# A nanobody at the N-terminal edge of an LpdD-like domain

The target's very first methionine sat at one end of the binding site, leading into a strand that ran beside a helix. The target was an LpdD-like chaperone-like domain-containing protein from Turicibacter, possibly a single domain of it, and the binder was a nanobody (VHH). All structures and outcomes here came from computed predictions, and none from measurement.

Target sequence: MMQLSKLFHQHTISVKIQEIGNDLNICIFGGDEPHIGAVALGIPITLPHDPLTQTSSVSLMTVPGHKEDEFALRVARQLAKQLNKVIVVSCGIHIQDIKKEEIFQLSELLDDIINELLSVLA

Starting nanobody: QVQLVESGGGSVQAGGSLRLSCAASGKTSGTGLYGWFRQAPGKEREGVAALYPRDGSTYYADSVKGRFTVSLDNAKNTVYLQMNSLKPEDTALYYCAATNFEFDVPLKAKHYTYWGQGTQVTVSA

Structure prediction before any mutation:
């Protein structure tokens, strides 16, 4: 097991990673009242017409009303593609009265988290 | 983003003590683990001790347990390795390392992102 914590304003965003053989089960959570809002499954694939380019297929299950679906999707897509691993992402970030600009800043933090995960797991 | 500089290495007779220091600078607030590693000539690098800055908990290789102590001075951003009851087999180049991640098995070198240049410890019989 490995984990990473990031400060976002007054909240802690936590990332916990469990290895399941070669594959990864990832939980991203934080905020004032965290609860799961999305789960994504990323599967690495090679496109039939471009065998030199690896991509990923992502399945998404959502609980309505939250931005976690975009976060779970992006993490699962990028990590499955770049690591050539099956990736499950559960995401539950809840920040009361979050503003549009704060959603953008949280999205930027997510990109930083993806890059840090890639630097350690690749 | 994190720079590590070791000091305190040297030569000592068996049974003696040394204290290594590792000054950390840069973006140290996000550090999840500090680790000490060592490499003797002709051997693979091995984990010695680790410290979790979040709660101060520590982890030791069996070969050094009870003889070595790792500690952190948050005010100075400096990690120490106190080495007591030194043996000739402790002779090695000692490295300080850091990572932003916490691992439950913290003595695997591949998990550490930032590395110092190393400081030599020589223990004579």
């Amino acid at each position: 097991m490995m984990q990473l914590s990031k400060l976002f304003h007054q909240h802690t965003i936590s990332v916990k990673i469990q290895e399941i053989g070669n594959d990864l089960n990832i939980c991203i959570f934080g905020g004032d009242e965290p609860h799961i809002g999305a789960v994504a499954l990323g599967i690495p694939i090679t496109l039939p017409h471009d065998p030199l380019t690896q991509t990923s297929s992502v399945s998404l299950m959502t609980v309505p009303g939250h931005k976690e679906d975009e976060f779970a999707l992006r993490v699962a897509r990028q990590l499955a593609k770049q690591l050539n691993k099956v990736i499950v992402v559960s995401c539950g970030i809840h920040i009361q009265d979050i503003k549009k600009e704060e959603i953008f800043q949280l999205s930027e933090l997510l990109d930083d988290i993806i890059n840090e995960l890639l630097s350690v797991l690749a | 983003q994190v720079q590590l500089v070791e000091s305190g290495g040297g030569s000592v007779q068996a049974g003696g003590s040394l204290r290594l220091s590792c000054a950390a600078s840069g973006k140290t607030s996000g550090t999840g683990l500090y680790g000490w590693f060592r490499q003797a000539p002709g051997k693979e690098r091995e984990g010695v001790a680790a410290l979790y800055p979040r709660d101060g908990s520590t982890y030791y290789a069996d070969s050094v347990k009870g003889r070595f102590t790792v500690s952190l001075d948050n005010a100075k951003n400096t990690v120490y390795l106190q080495m007591n009851s030194l043996k000739p087999e402790d002779t090695a180049l000692y490295y300080c390392a850091a990572t932003n991640f916490e691992f439950d098995v913290p003595l695997k070198a591949k998990h550490y992102t930032y590395w110092g240049q190393g400081t030599q410890v020589t223990v004579s019989a």

Residues were numbered sequentially along each chain, without an antibody numbering scheme. Each mutant was built from, and compared with, the best design up to that point, called the parent sequence. Swaps were always in the binder.

In the starting model, CDR3 made the contacts. Binder F101 lay between strand and helix, against target M2, L4, E116, L117 and V120. Binder E102 and D104 formed backbone-to-backbone hydrogen bonds with target Q3 and M1, respectively. Binder F103 rested on target M2, and binder N100 hydrogen-bonded to target E116.

## The N-terminal strand and its flanks

With F103→I + T113→N, the binder was expected to bind more tightly. Binder I103 gave up the phenylalanine's packing on target M2 and only brushed M1. Where T113 had grazed target V120, the asparagine packed against it and hydrogen-bonded to target S119.

Elsewhere, binder F101 reached target I17, binder H111 settled on target M2, and binder K110 formed a salt bridge with target E19. Removing the bulky ring may have let the loop seat differently, while the amide suited the serine's hydroxyl, but neither swap was tested alone. Both entered the parent sequence.

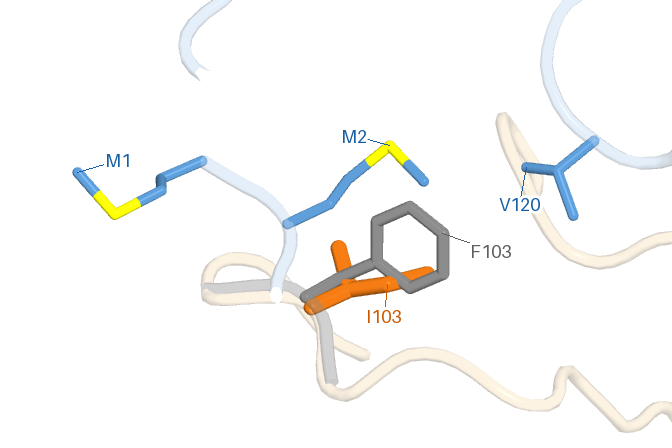
F103→I near target M1, M2 and V120, with the old side chain gray, the new one orange and the target's residues blue. These views use one predicted model apiece and draw its polar contacts as dashes; the text goes by what most predictions agree on, which may be fewer bonds.

With T99→I + E102→K, predicted binding weakened sharply. Binder T99 had only skimmed target V120, whereas E102 had been hydrogen-bonded to target Q3, including backbone to backbone. The mutant could not be placed reliably, so there were no new contacts to explain the loss. Lysine can make the same backbone bonds, which suggested that the reversed charge or the larger residue at 99 disturbed the loop. Neither swap was kept.

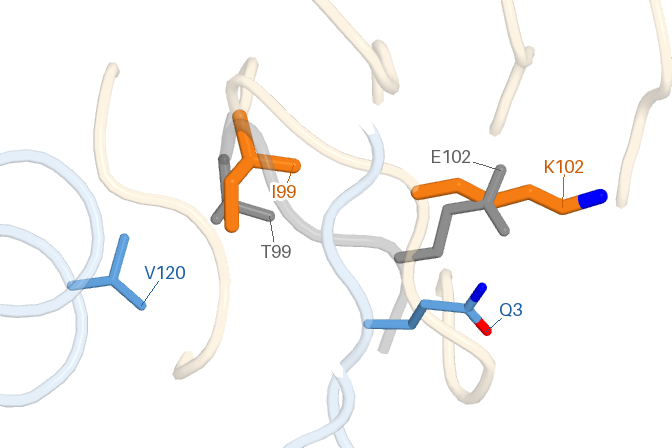
T99→I + E102→K beside target Q3 and V120.

As a result of G30→D + I103→T + H111→Y, predicted affinity increased. In CDR1, G30 had made no lasting contact, but the aspartate formed a salt bridge with target K6, despite lying near the like charge of target E116. Binder T103 replaced a glancing touch on target M1 with a hydrogen bond to its backbone.

Binder Y111 kept the histidine's packing on target M2 and hydrogen bond to E19, and exchanged contact with V120 for packing on E19. Each swap offered a plausible match to a polar partner, so none could take sole credit. All three joined the parent sequence.

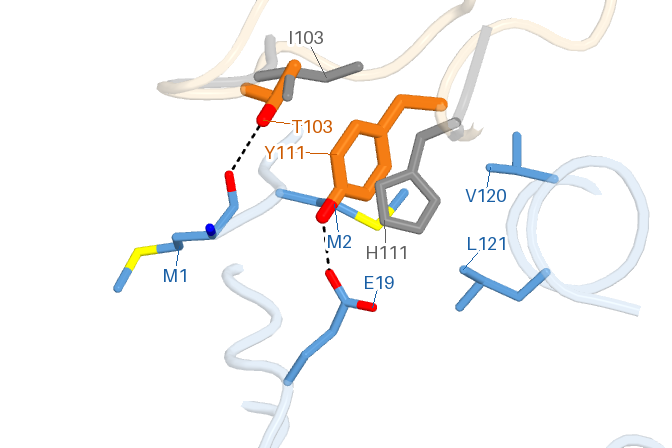
I103→T + H111→Y with target M1, M2, E19, V120 and L121.

## The surface between strand and helix

For F101→M + Y111→F, the computed call was far worse. Binder M101 still touched target M2, L4, L117 and V120 but no longer reached I17 or E116. Binder F111, lacking the tyrosine hydroxyl, stayed on target M2 and lost both the hydrogen bond and the packing with E19. A flexible chain probably covered this surface less fully than a flat ring, though either loss could have mattered. The parent sequence stood.

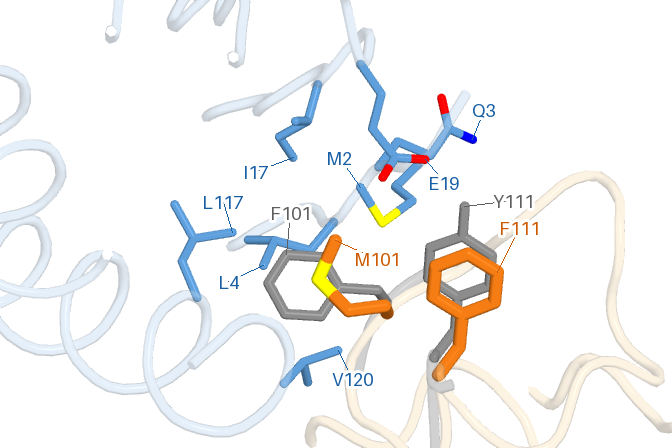
F101→M + Y111→F among target M2, L4, I17, E19, L117 and V120.

What happened to predicted binding with F101→I + Y111→H was that it went down steeply. The shorter, branched I101 held target M2, L4 and V120 but lost I17, E116 and L117. Binder H111 left target E19 and merely grazed M2 and V120. Binder T103 also lost its bond to target M1, and binder K110 its salt bridge. Histidine had engaged E19 in an earlier parent sequence, so the isoleucine may have unsettled the wider loop. The mutant was dropped.

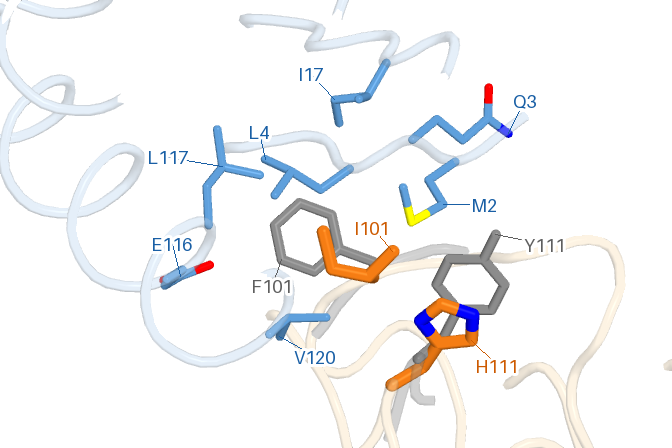
F101→I + Y111→H among target M2, L4, I17, E116, L117 and V120.

## The chain tip and the helix face

With D104→V + N113→L, the binder was expected to bind much less tightly. Binder V104 lost the aspartate's hydrogen bonding to target M1 and scarcely met it. Binder L113 lay against target E116, leaving the asparagine's place on S119 and V120.

Although binder D30 gained packing on target K6, binder F101, T103 and K110 lost their links to target I17, M1 and E19, respectively. Both swaps removed side chains able to hydrogen-bond, which plausibly loosened CDR3 at opposite edges of the site. Neither was retained.

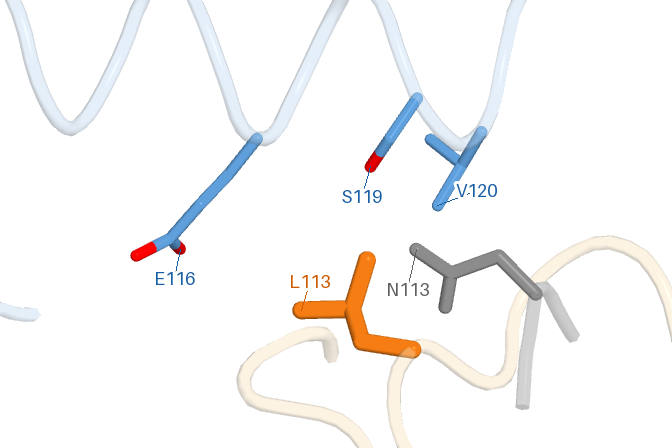
N113→L beside target E116, S119 and V120.

With D30→T + D104→E + N113→T, modelled binding weakened greatly. Neutral T30 lost the salt bridge to target K6. Binder E104 preserved the backbone pairing with target M1 but not the aspartate's additional bond to it. Binder T113 still packed against target S119 and V120, without the hydrogen bond. Charge and exact reach therefore seemed to matter more than polarity alone, and the parent sequence was unchanged.

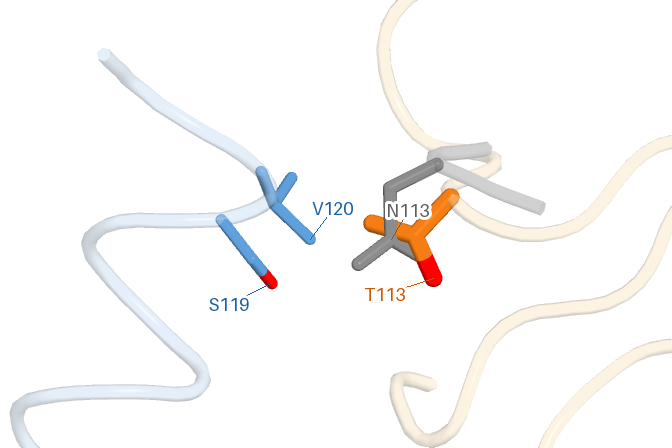
N113→T beside target S119 and V120.

## The central patch and its charged rim

As a result of F101→Y + D104→G + K110→P, predicted affinity decreased sharply. No trustworthy complex emerged. The swaps altered the binder's central ring, its grip on target M1 and its salt bridge to target E19 all at once. Glycine adds backbone freedom and proline restricts it, so a change in loop shape was one possible cause. The mutant was set aside.

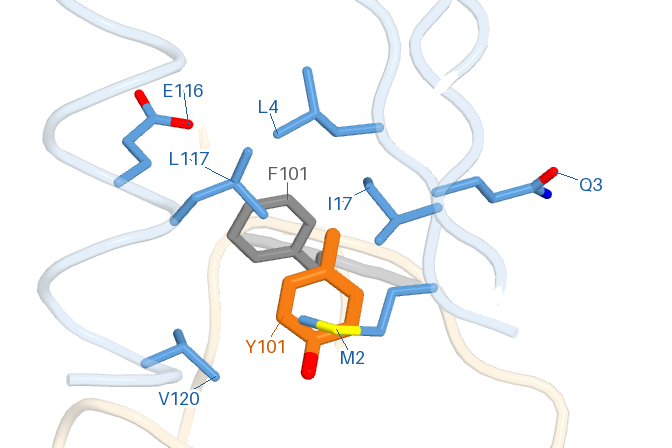
F101→Y laid onto the parent sequence's pose, with target M2, L4, I17, E116, L117 and V120.

For D30→E + F101→N + Y111→M, the predicted call was far worse, and the binder's position was unresolved. Glutamate retained the charge that had paired with target K6. However, N101 offered a small polar amide to a mostly hydrophobic patch, and M111 had no hydroxyl for target E19, making these the likelier liabilities. Nothing was carried forward.

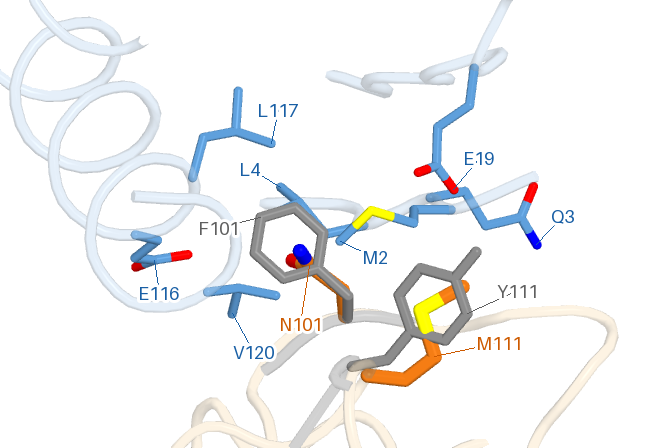
F101→N + Y111→M laid onto the parent sequence's pose, with target M2, L4, E19, E116, L117 and V120.

What happened with F101→Y + Y111→S was that computed binding fell a long way, again without a dependable structure. Tyrosine at 101 might have buried a hydroxyl among the target's nonpolar side chains. Serine at 111 was probably too short to span target M2 and E19 as the ring had. The two effects could not be separated, and both swaps were discarded.

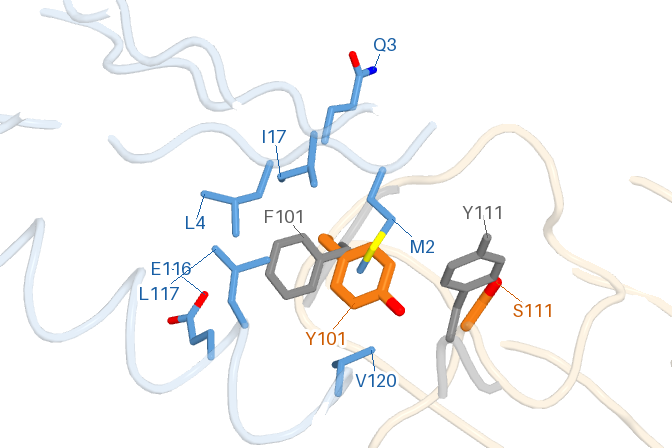
F101→Y + Y111→S laid onto the parent sequence's pose, with target M2, L4, I17, E116, L117 and V120.

With F101→L + D104→E, the binder was expected to bind far less tightly. Binder L101 kept target M2, L4 and V120 and picked up Q3, but lost I17, E116 and L117. Binder E104 packed against target M1 and kept the backbone pairing, while the aspartate's extra hydrogen bond disappeared. Leucine seemed to offer hydrophobicity without the breadth to cover both strand and helix. The parent sequence remained.

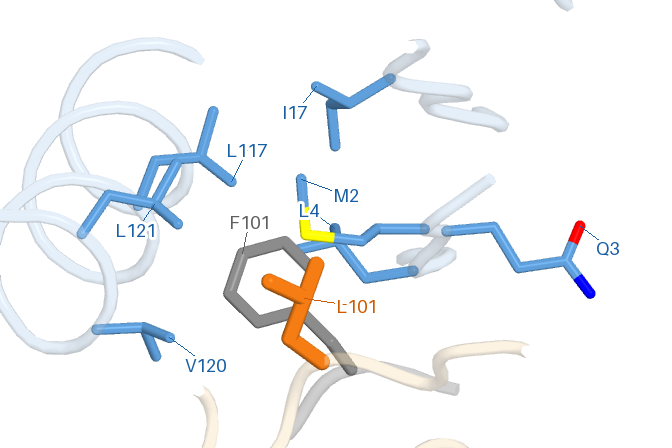
F101→L among target M2, Q3, L4, I17, L117 and V120.

With D30→W + F101→G, predicted binding weakened severely, and the model found no convincing placement. Glycine removed the side chain that had covered the central patch, while tryptophan put uncharged bulk where aspartate had paired with target K6. Either could have been costly, and neither was kept.

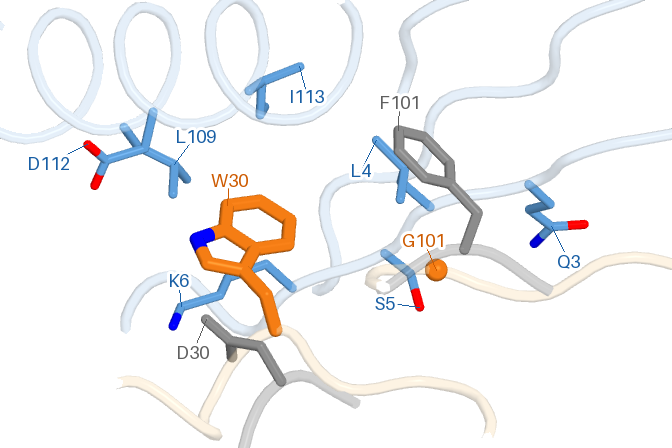
D30→W + F101→G with target Q3, L4, S5, K6, L109, D112 and I113.

As a result of N100→R + K110→H + Y111→L, computed affinity decreased greatly. Binder R100 packed against target E116, which the asparagine had only brushed, but formed no salt bridge. Target E19 lost both of its partners, as binder H110 just grazed target V120 and binder L111 held only target M2. Binder D30 also lost its salt bridge, and binder N113 its packing on target S119. The new contact apparently could not offset these losses, and the mutant was rejected.

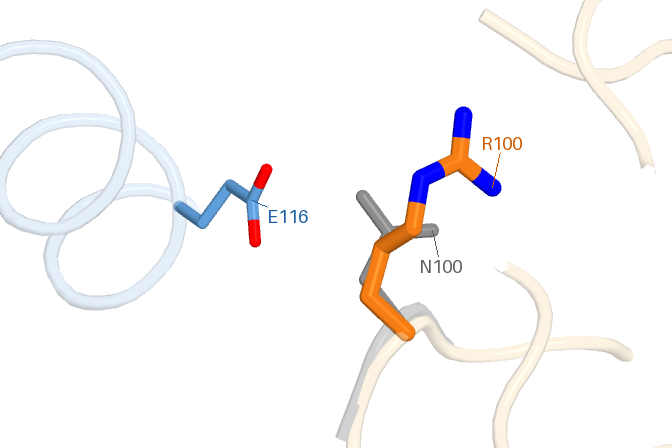
N100→R beside target E116.

For F101→V + Y111→F, the modelled call was far worse. Of the ring's former partners, the small V101 reached only target M2 and V120. Binder F111 again stayed on target M2 and let go of E19, consistent with the hydroxyl securing that contact. The parent sequence stayed as it was.

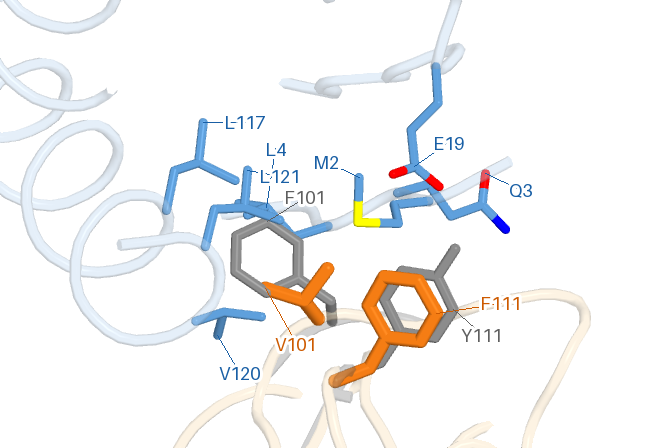
F101→V + Y111→F among target M2, L4, E19, L117 and V120.

## The helix around target E116

What happened to predicted binding with N100→L + N113→D was that it dropped steeply, leaving no reliable geometry. Binder N100 had lightly touched target L4 and E116, and binder N113 had hydrogen-bonded to target S119. Aspartate may have been repelled by nearby E116, or leucine may have fitted poorly. Neither swap was adopted.

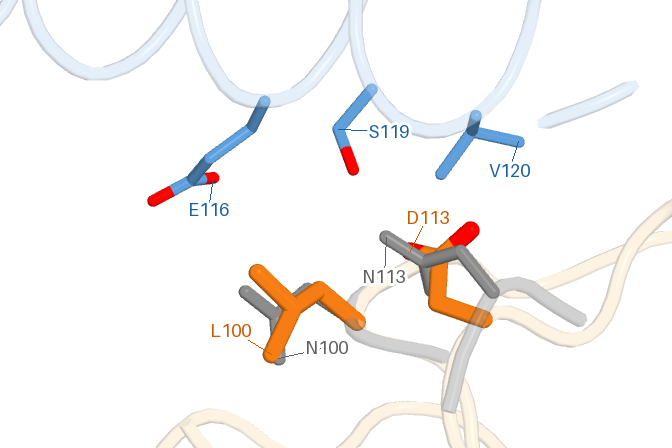
N100→L + N113→D laid onto the parent sequence's pose, with target E116, S119 and V120.

With T31→V + N100→V, the binder was expected to bind more tightly. Position 31 in CDR1 had no stable target contact before or after. Binder V100 packed against target E116, which also gained hydrogen bonds from binder N113 and Y114 and packing from the Y114 ring. Meanwhile, binder D104 lost its backbone pairing with target M1.

The compact valine at 100 may have helped its neighbours gather around the glutamate, although an indirect effect of V31 could not be excluded. Both swaps entered the parent sequence.

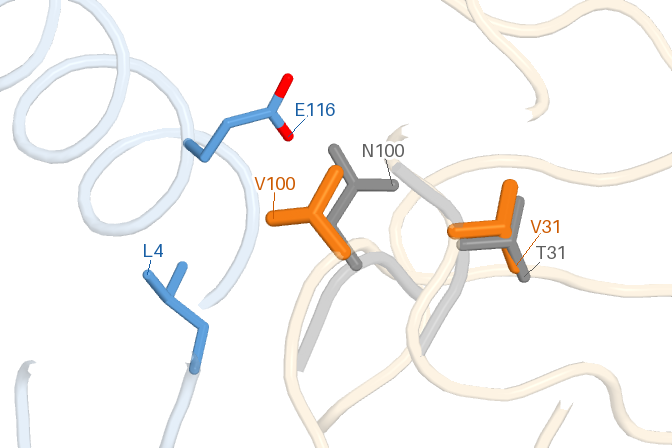
T31→V + N100→V with target L4 and E116.

With F101→L + Y114→F, predicted binding weakened sharply. Binder L101 retained only target M2 and V120, and F114, without the hydroxyl, lost steady contact with target E116. Binder N113 and T103 lost their hydrogen bonds to target E116 and M1, respectively, and binder D30 came near the like charge of E116. Both the central packing and the polar network appeared to suffer, and the swaps were dropped.

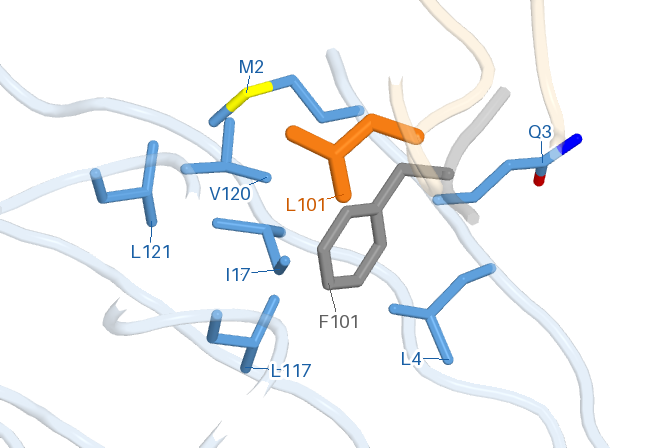
F101→L among target M2, L4, I17, L117, V120 and L121.

## The whole interface

The best design was the parent sequence produced by T31→V + N100→V, and it was predicted to bind far better than the starting nanobody. In all, it carried G30→D + T31→V + N100→V + F103→T + H111→Y + T113→N.

Final nanobody: QVQLVESGGGSVQAGGSLRLSCAASGKTSDVGLYGWFRQAPGKEREGVAALYPRDGSTYYADSVKGRFTVSLDNAKNTVYLQMNSLKPEDTALYYCAATVFETDVPLKAKYYNYWGQGTQVTVSA

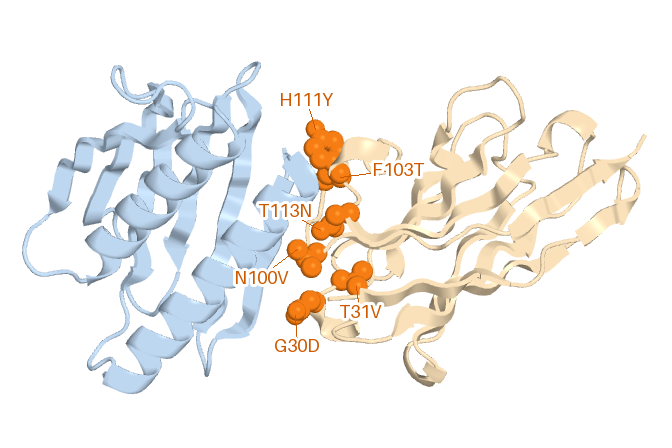
The final complex, with the target pale blue, the binder pale orange and side chains that differ from the start as orange spheres.

The predictions favored phenylalanine at binder 101, spanning target M2, L4, I17, E116, L117 and V120. Every mutant that replaced it fared far worse, although each also carried other swaps.

Around that ring, they favored specific polar partners: aspartate at binder 30 for target K6, lysine at 110 and tyrosine at 111 for target E19, and asparagine at 113 for target S119 and E116. Valine at 100 and tyrosine at 114 completed the cover of E116. At the target's N-terminus, binder E102 paired with the backbone of Q3, while the short polar T103 and D104 bonded to the backbone of M1.

With the caveat that swaps were only tested in groups, the predictions argued against a smaller, more flexible or more polar residue at 101, removing the hydroxyls at 111 or 114, giving up either salt bridge, replacing D104, and placing positive charge at 102 or negative charge at 113.